# Substitutions in a minibinder against a bacterial GTP-binding protein

The target is a bacterial GTP-binding protein, or possibly one domain of it.

Target sequence: MIQKHILTEEFPEFAEKIHTLKVEDAHFKKLFDEFDELDHEIYRIESDAEPAADETLNDLRVKRVHLKDGIYQYLTSK

Starting binder: SLSEEEELLRAGNLSDFLVRLGDIVGGKGAEELKEKARAYRHDPDAAFVLFVKYVEKNGISKKEAEKYINLMIKVSDPEEAKRLRELKKIYLNR

Backbone model:
């Protein structure tokens, strides 16, 4: 399954808050950028634009979940 | 149990399955599992990470976990099921 993970689509109830925090909160902006960069890397590997071992791809996918979890905690705490 | 399995199989999707699992089995982290299962829709990697954390918190064996994973696969759409089969293989070999 080759798919970009767009946070405003993943968390539609927080879409406006995400847009606001990206502009107004430097810490959130950093978390968002880290997630986006990792998601781009995974997408390149899944689409065969960049080579990686299966175990490496799995580790990146798990890391993406942990970043998503951290962002979710931030959104629900503010 | 057969009654537990029947109730879990009534799930309409992977997210609903995890919510039902938390309700039926309970234990440590059941409320977190249900909350995040609802929040992380359409993400089988996230669902599997949540499931494994829940299983580990409650000391559920790999043999018992495999039964739940097979049920997760049955309630999932074809693309999610394919990914879950890959994750199952990784999980059981560790």
């Amino acid at each position: 399954m080759i798919q970009k993970h767009i946070l405003t689509e993943e968390f539609p109830e927080f879409a406006e808050k995400i847009h606001t925090l990206k502009v107004e909160d430097a810490h959130f902006k950093k978390l968002f950028d880290e997630f986006d960069e990792l998601d781009h890397e995974i997408y390149r590997i899944e689409s065969d634009a960049e080579p990686a071992a299966d175990e490496t791809l799995n580790d990146l996918r798990v890391k993406r979940v942990h970043l998503k979890d951290g962002i979710y905690q931030y959104l629900t705490s503010k | 149990s057969l009654s537990e399995e029947e109730e879990l199989l009534r799930a309409g999707n992977l997210s609903d399955f995890l919510v039902r699992l938390g309700d039926i089995v309970g234990g440590k982290g059941a409320e977190e599992l249900k909350e995040k299962a609802r929040a992380y829709r359409h993400d089988p990697d996230a669902a599997f990470v949540l499931f494994v954390k829940y299983v580990e918190k409650n000391g559920i064996s790999k043999k018992e976990a495999e039964k739940y994973i097979n049920l997760m696969i049955k309630v999932s759409d074809p693309e999610e099921a394919k990914r879950l089969r890959e994750l199952k293989k990784i999980y059981l070999n560790r």

All structures and binding outcomes here are computed predictions, and none has been tested by experiment.

## 1. E35L and D43P

With E35L and D43P together, predicted binding is sharply reduced. In the starting binder, Glu35 in helix 3 hydrogen-bonds to target Tyr72, while Asp43, in the following loop, forms a salt bridge with target Lys68 and lies near target Glu10. The mutant cannot be placed reliably on the target. Neither new side chain can make those polar bonds, and proline may also constrain the loop, but either substitution could be responsible.

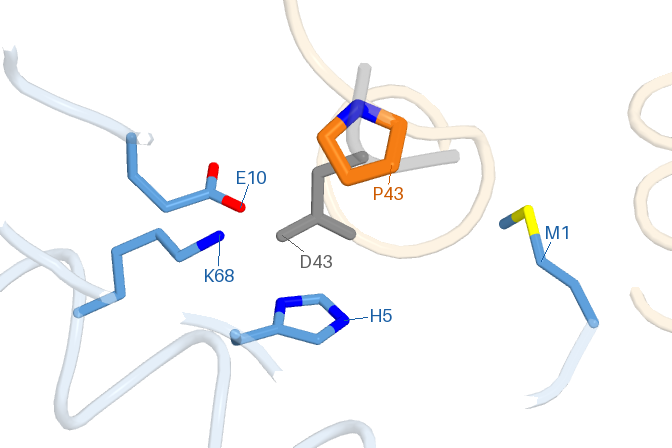
D43P superposed near target Glu10 and Lys68, with the old side chain gray, the new one orange and target residues blue. Throughout, dashed lines are the polar contacts of just the one model drawn; the discussion ignores those that don't recur across predictions.

## 2. A46F

A46F reduces predicted binding. The binder's Ala46, in helix 4, rests against target Val65, and phenylalanine reaches further, to Lys68 and Asp69. Despite new contacts elsewhere, binder Tyr40 loses its hold on target Asp69 and Tyr72, and binder Asp45 loses its salt bridge to target Arg64. The ring probably crowds its neighbors.

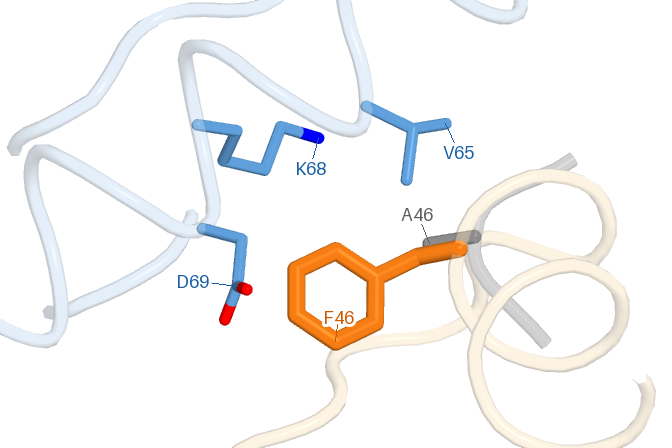
A46F beside target Val65, Lys68 and Asp69.

## 3. R83M

Predicted binding is improved by R83M, and this mutant becomes the running best. The binder's Arg83, in helix 6, lies against target Arg61, bringing two positive charges together. Methionine makes no lasting target contact, so the likely benefit is relief from repulsion. Binder Asp43 and Val49 also gain contacts with target His5 and Val62, respectively, although binder Glu86 now sits near the like-charged target Asp54.

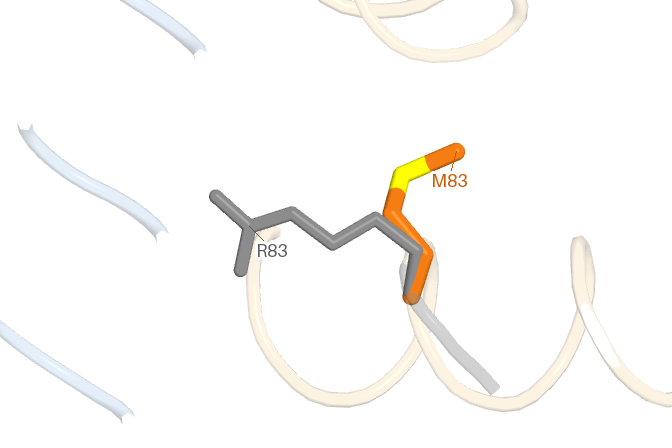
R83M in the superposed binders, with no target residue close enough to draw.

## 4. K36S and A39N

Combining K36S and A39N greatly reduces predicted binding. In binder helix 3, Lys36 forms a salt bridge with target Asp69, and both it and Ala39 lie against target Tyr72. No dependable binding pose emerges for the mutant. Serine lacks lysine's reach and charge, and asparagine may fit poorly in alanine's space, but their effects cannot be separated.

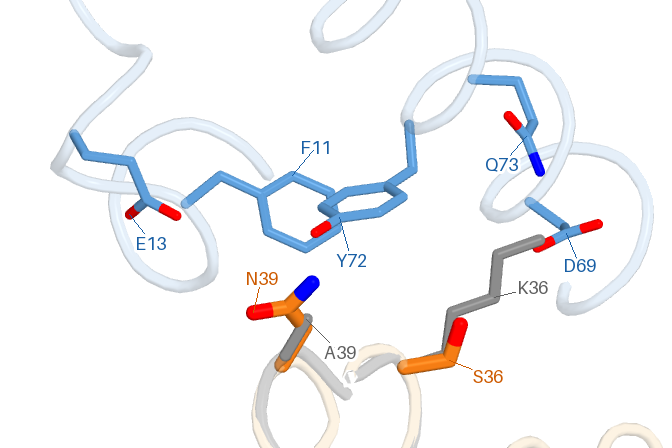
K36S and A39N superposed near target Asp69, Tyr72 and Gln73.

## 5. E35K

E35K leaves predicted binding much reduced, with no trustworthy placement on the target. The binder's glutamate can accept a hydrogen bond from the hydroxyl of target Tyr72, whereas lysine cannot. Losing that bond, or adding a positive charge beside binder Lys36, may unsettle this patch.

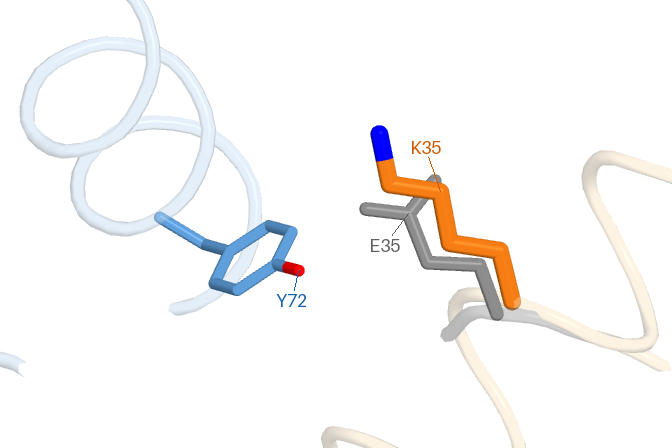
E35K beside target Tyr72.

## 6. K36M

For K36M alone, predicted binding is heavily reduced and the pose becomes uncertain. Methionine resembles the greasy stem of the binder's lysine, which lies along target Asp69 and Tyr72, but has no charged tip. This suggests that the salt bridge to Asp69 matters and packing alone is insufficient.

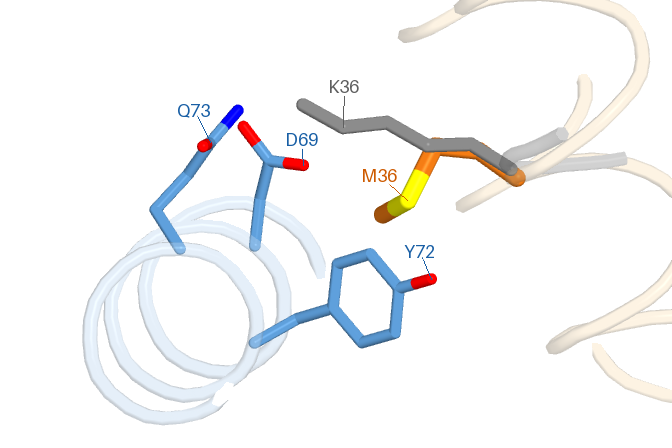
K36M superposed near target Asp69, Tyr72 and Gln73.

## 7. E79Y

Predicted binding is essentially unchanged by E79Y. Glu79, in binder helix 6, hydrogen-bonds to the backbone of target Met1, and tyrosine leans on that residue instead. Binder Met83 and Glu86 gain contacts with target Arg61, without a net benefit. The running best keeps Glu79.

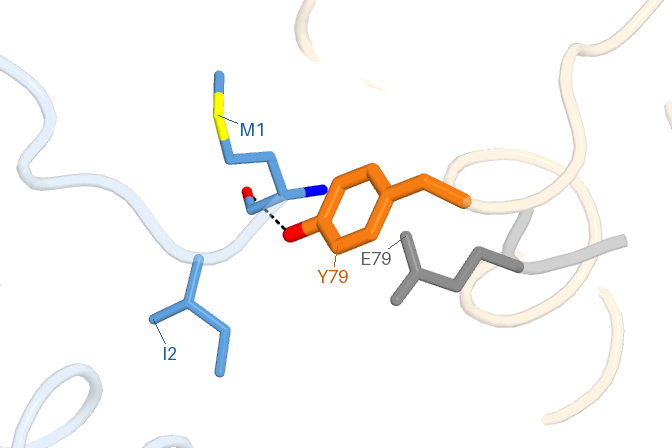
E79Y beside target Met1 and Ile2.

## 8. E79N

E79N also leaves predicted binding about the same, and is not kept. The binder's shorter asparagine only grazes target Met1. Since neither giving up the hydrogen bond nor replacing it with packing makes much difference, this contact appears peripheral.

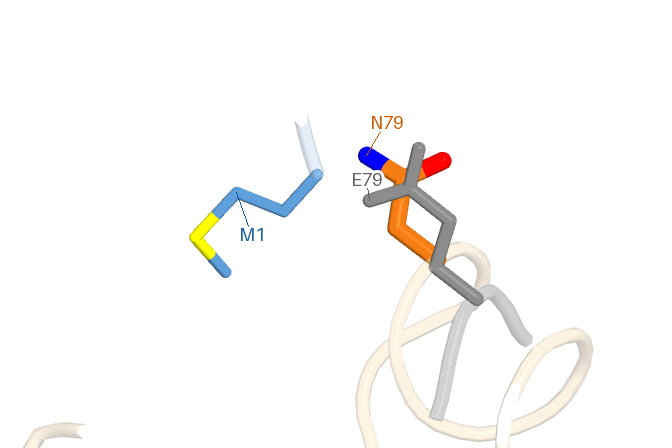
E79N beside target Met1.

## 9. K36Q and E86H

The pair K36Q and E86H brings a steep reduction in predicted binding, and the mutant finds no convincing pose. Histidine removes a binder negative charge near target Asp54, while glutamine removes the positive charge that pairs with target Asp69. The result for K36M makes position 36 the likelier cause, though E86H is not tested alone.

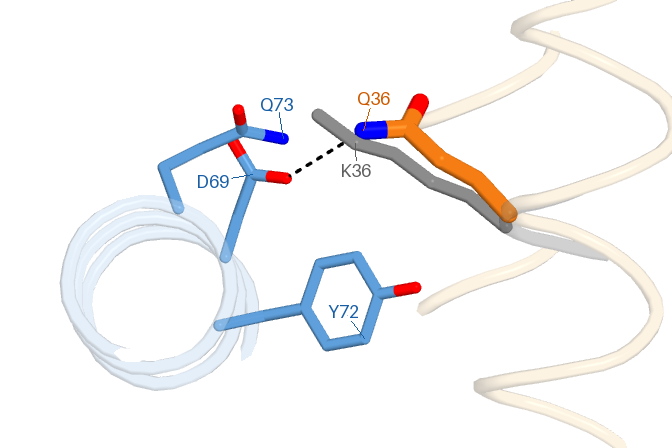
K36Q near target Asp69, Tyr72 and Gln73.

## 10. L87S and I90V

Together, L87S and I90V improve predicted binding, and both join R83M in the running best. Leu87 and Ile90, in binder helix 6, each rest on target Asn58. Serine hardly reaches it, while valine touches both Asn58 and Glu55.

Binder Asp45 and Glu86 gain salt bridges to target Arg61, and binder Arg94 meets target Glu55. Glu86 also leaves target Asp54, while binder Asp43 loses touch with target His5. Smaller side chains may let the helix settle better against this polar surface, but neither substitution can be credited alone.

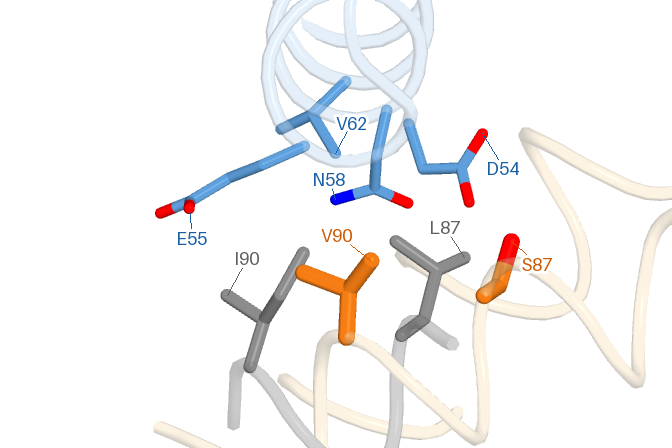
I90V and L87S near target Asp54, Glu55, Asn58 and Val62.

## 11. V90N

V90N reduces predicted binding. The binder's asparagine gains a hydrogen bond to target Asn58 but gives up valine's contact with target Glu55, and the bridge from binder Asp45 to target Arg61 disappears. An exposed hydrogen bond competes with water, so it may be worth less than valine's compact nonpolar packing.

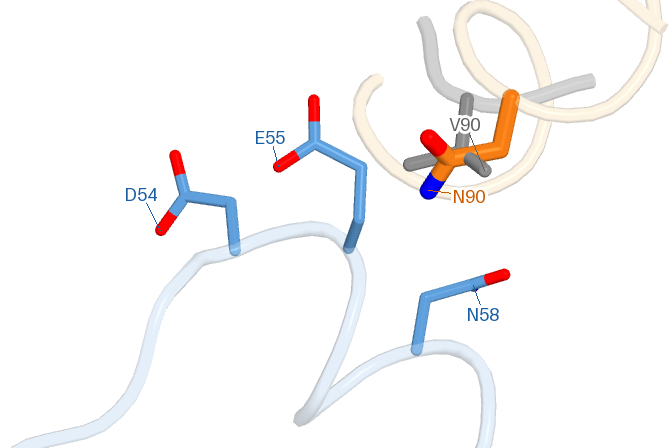
V90N near target Asp54, Glu55 and Asn58.

## 12. Y40T and K89R

Predicted binding is drastically reduced when Y40T accompanies K89R, and no reliable complex is modelled. Tyr40, in binder helix 3, nestles among target Phe11, Lys68 and Tyr72 and hydrogen-bonds to Asp69. Binder Lys89 only brushes target Asp54, and arginine preserves its charge. Shrinking the ring to threonine is therefore the more plausible cause, although this pair does not prove it.

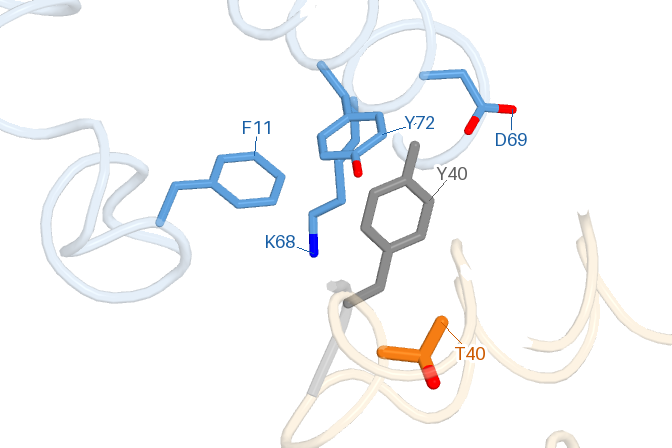
Y40T superposed near target Phe11, Lys68, Asp69 and Tyr72.

## 13. Y40M

On its own, Y40M severely reduces predicted binding, leaving the binder's placement in doubt. Methionine is hydrophobic but flexible, and lacks both ring and hydroxyl. It probably cannot reproduce the broad packing of the binder's tyrosine against target Phe11, Lys68 and Tyr72.

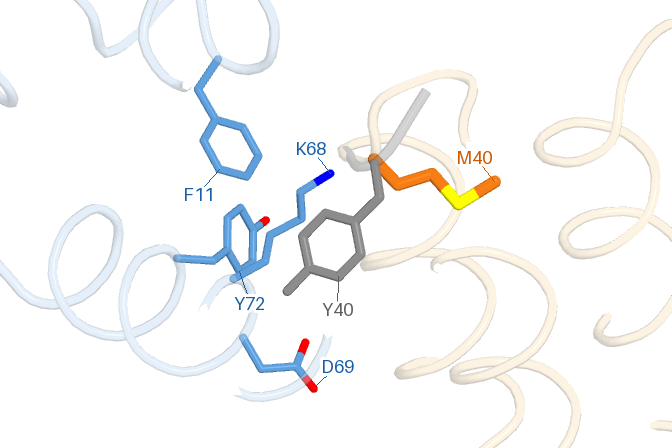
Y40M superposed near target Phe11, Lys68, Asp69 and Tyr72.

## 14. D45E and E79F

The mutant carrying D45E and E79F has reduced predicted binding. In binder helix 4, Glu45 keeps aspartate's salt bridges to target Arg61 and Arg64, but the longer side chain also approaches the negative target Glu46. Binder Phe79 still touches target Met1, without the backbone hydrogen bond. Earlier tolerance at position 79 points toward the new repulsion as the cause, though D45E is not isolated.

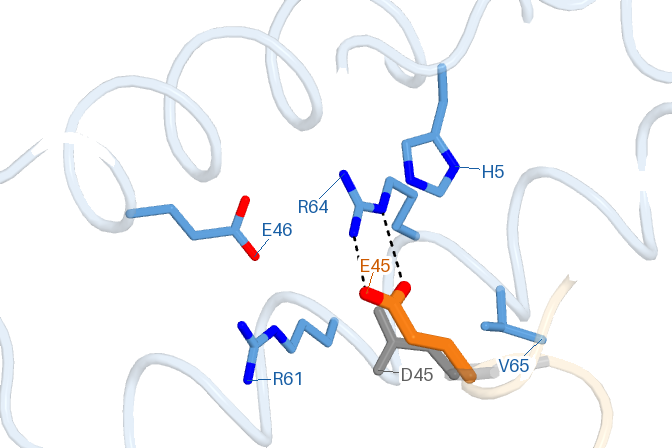
D45E near target Glu46, Arg61 and Arg64.

## 15. Y40W and K89Y

With Y40W and K89Y, predicted binding is reduced. The binder's tryptophan packs against target Phe11, Lys68, Asp69 and Tyr72, without tyrosine's hydrogen bond to Asp69. Binder Tyr89 loses lysine's faint contact with target Asp54. An aromatic ring at position 40 seems enough to preserve the pose, but the contacts do not settle which substitution causes the decline.

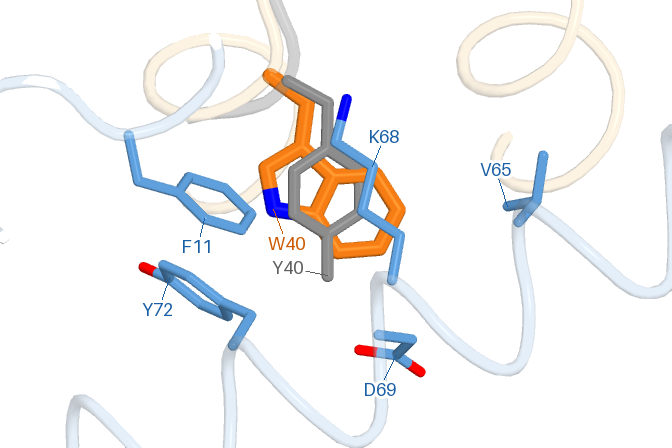
Y40W near target Phe11, Lys68, Asp69 and Tyr72.

## 16. E35K

Tried on the running best that now includes L87S and I90V, E35K again reduces predicted binding, though less severely. This time a pose is retained. Binder Lys35 makes no sustained target contact, its neighbor Lys36 slips off target Tyr72, and binder Asp45 loses its bridge to target Arg61. Glutamate's hydrogen bond to Tyr72 may thus help seat the neighboring residues too.

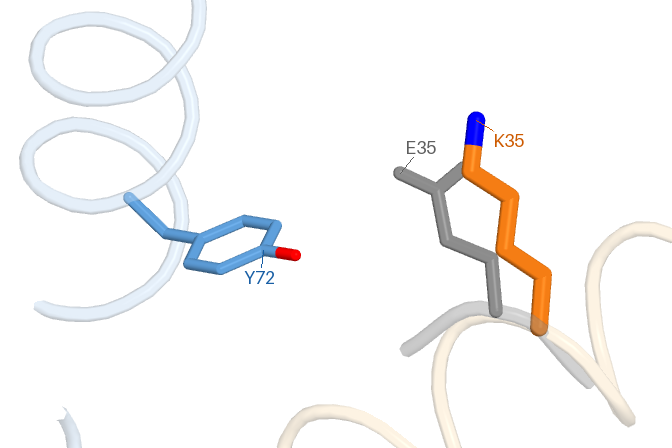
E35K next to target Tyr72.

## 17. Y40F

Y40F improves predicted binding and enters the running best. The binder's phenylalanine packs against target Phe11, Lys68, Asp69 and Tyr72. The hydrogen bond to Asp69 is gone, as is the bridge from binder Asp45 to target Arg61, so neither is essential. The contacts do not fully explain the gain, but the ring may sit more comfortably without a hydroxyl to strip of water and position.

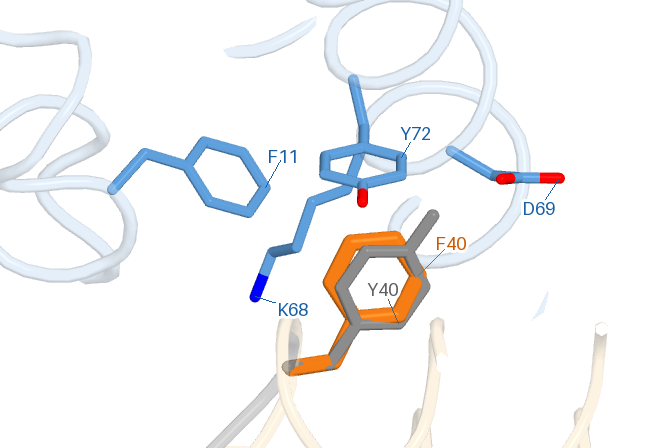
Y40F near target Phe11, Lys68, Asp69 and Tyr72.

## The best design

The best design carries Y40F, R83M, L87S and I90V. Its predicted binding is greatly improved over the start, and its interface is modelled with confidence.

Final binder: SLSEEEELLRAGNLSDFLVRLGDIVGGKGAEELKEKARAFRHDPDAAFVLFVKYVEKNGISKKEAEKYINLMIKVSDPEEAKMLRESKKVYLNR

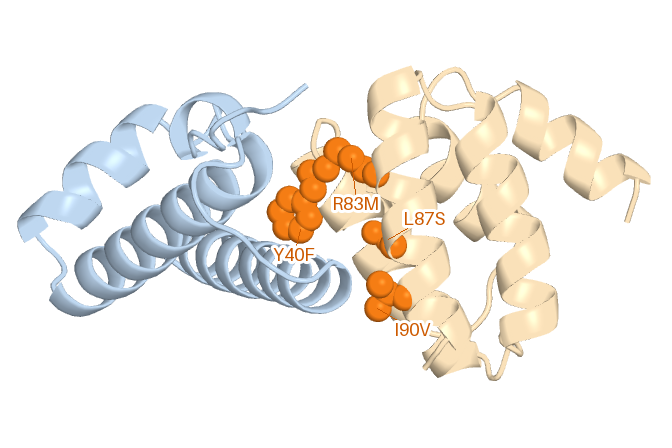
The final complex, with the target pale blue, the binder pale orange and side chains that differ from the start as orange spheres.

## What this target wants from a binder

The predictions favor an anchor in binder helix 3, facing target Phe11, Lys68, Asp69 and Tyr72. Position 40 prefers an aromatic ring, with phenylalanine the best tried. Position 36 favors lysine's positive charge for target Asp69, and position 35 a hydrogen-bond acceptor for target Tyr72. Binder Ala39 and Asp43 complete this patch, though neither is tested alone.

In helix 4, the models favor a small residue at position 46 against target Val65, alongside binder Val49. A short acidic side chain at position 45 reaches target Arg64 while staying clear of target Glu46.

In helix 6, they favor an uncharged residue at position 83 and the smaller Ser87 and Val90 pair. In the final model, binder Ser87 hydrogen-bonds to target Asn58, binder Glu86 pairs with target Arg61, and the binder's terminal Arg94 bridges to target Glu55 and Asp59. Position 79 appears permissive.

The predictions discourage reversing the charge at binder position 35, neutralizing 36, removing the ring at 40, adding bulk at 46 or placing a positive charge against target Arg61. They also disfavor trading good nonpolar packing for a hydrogen bond at position 90.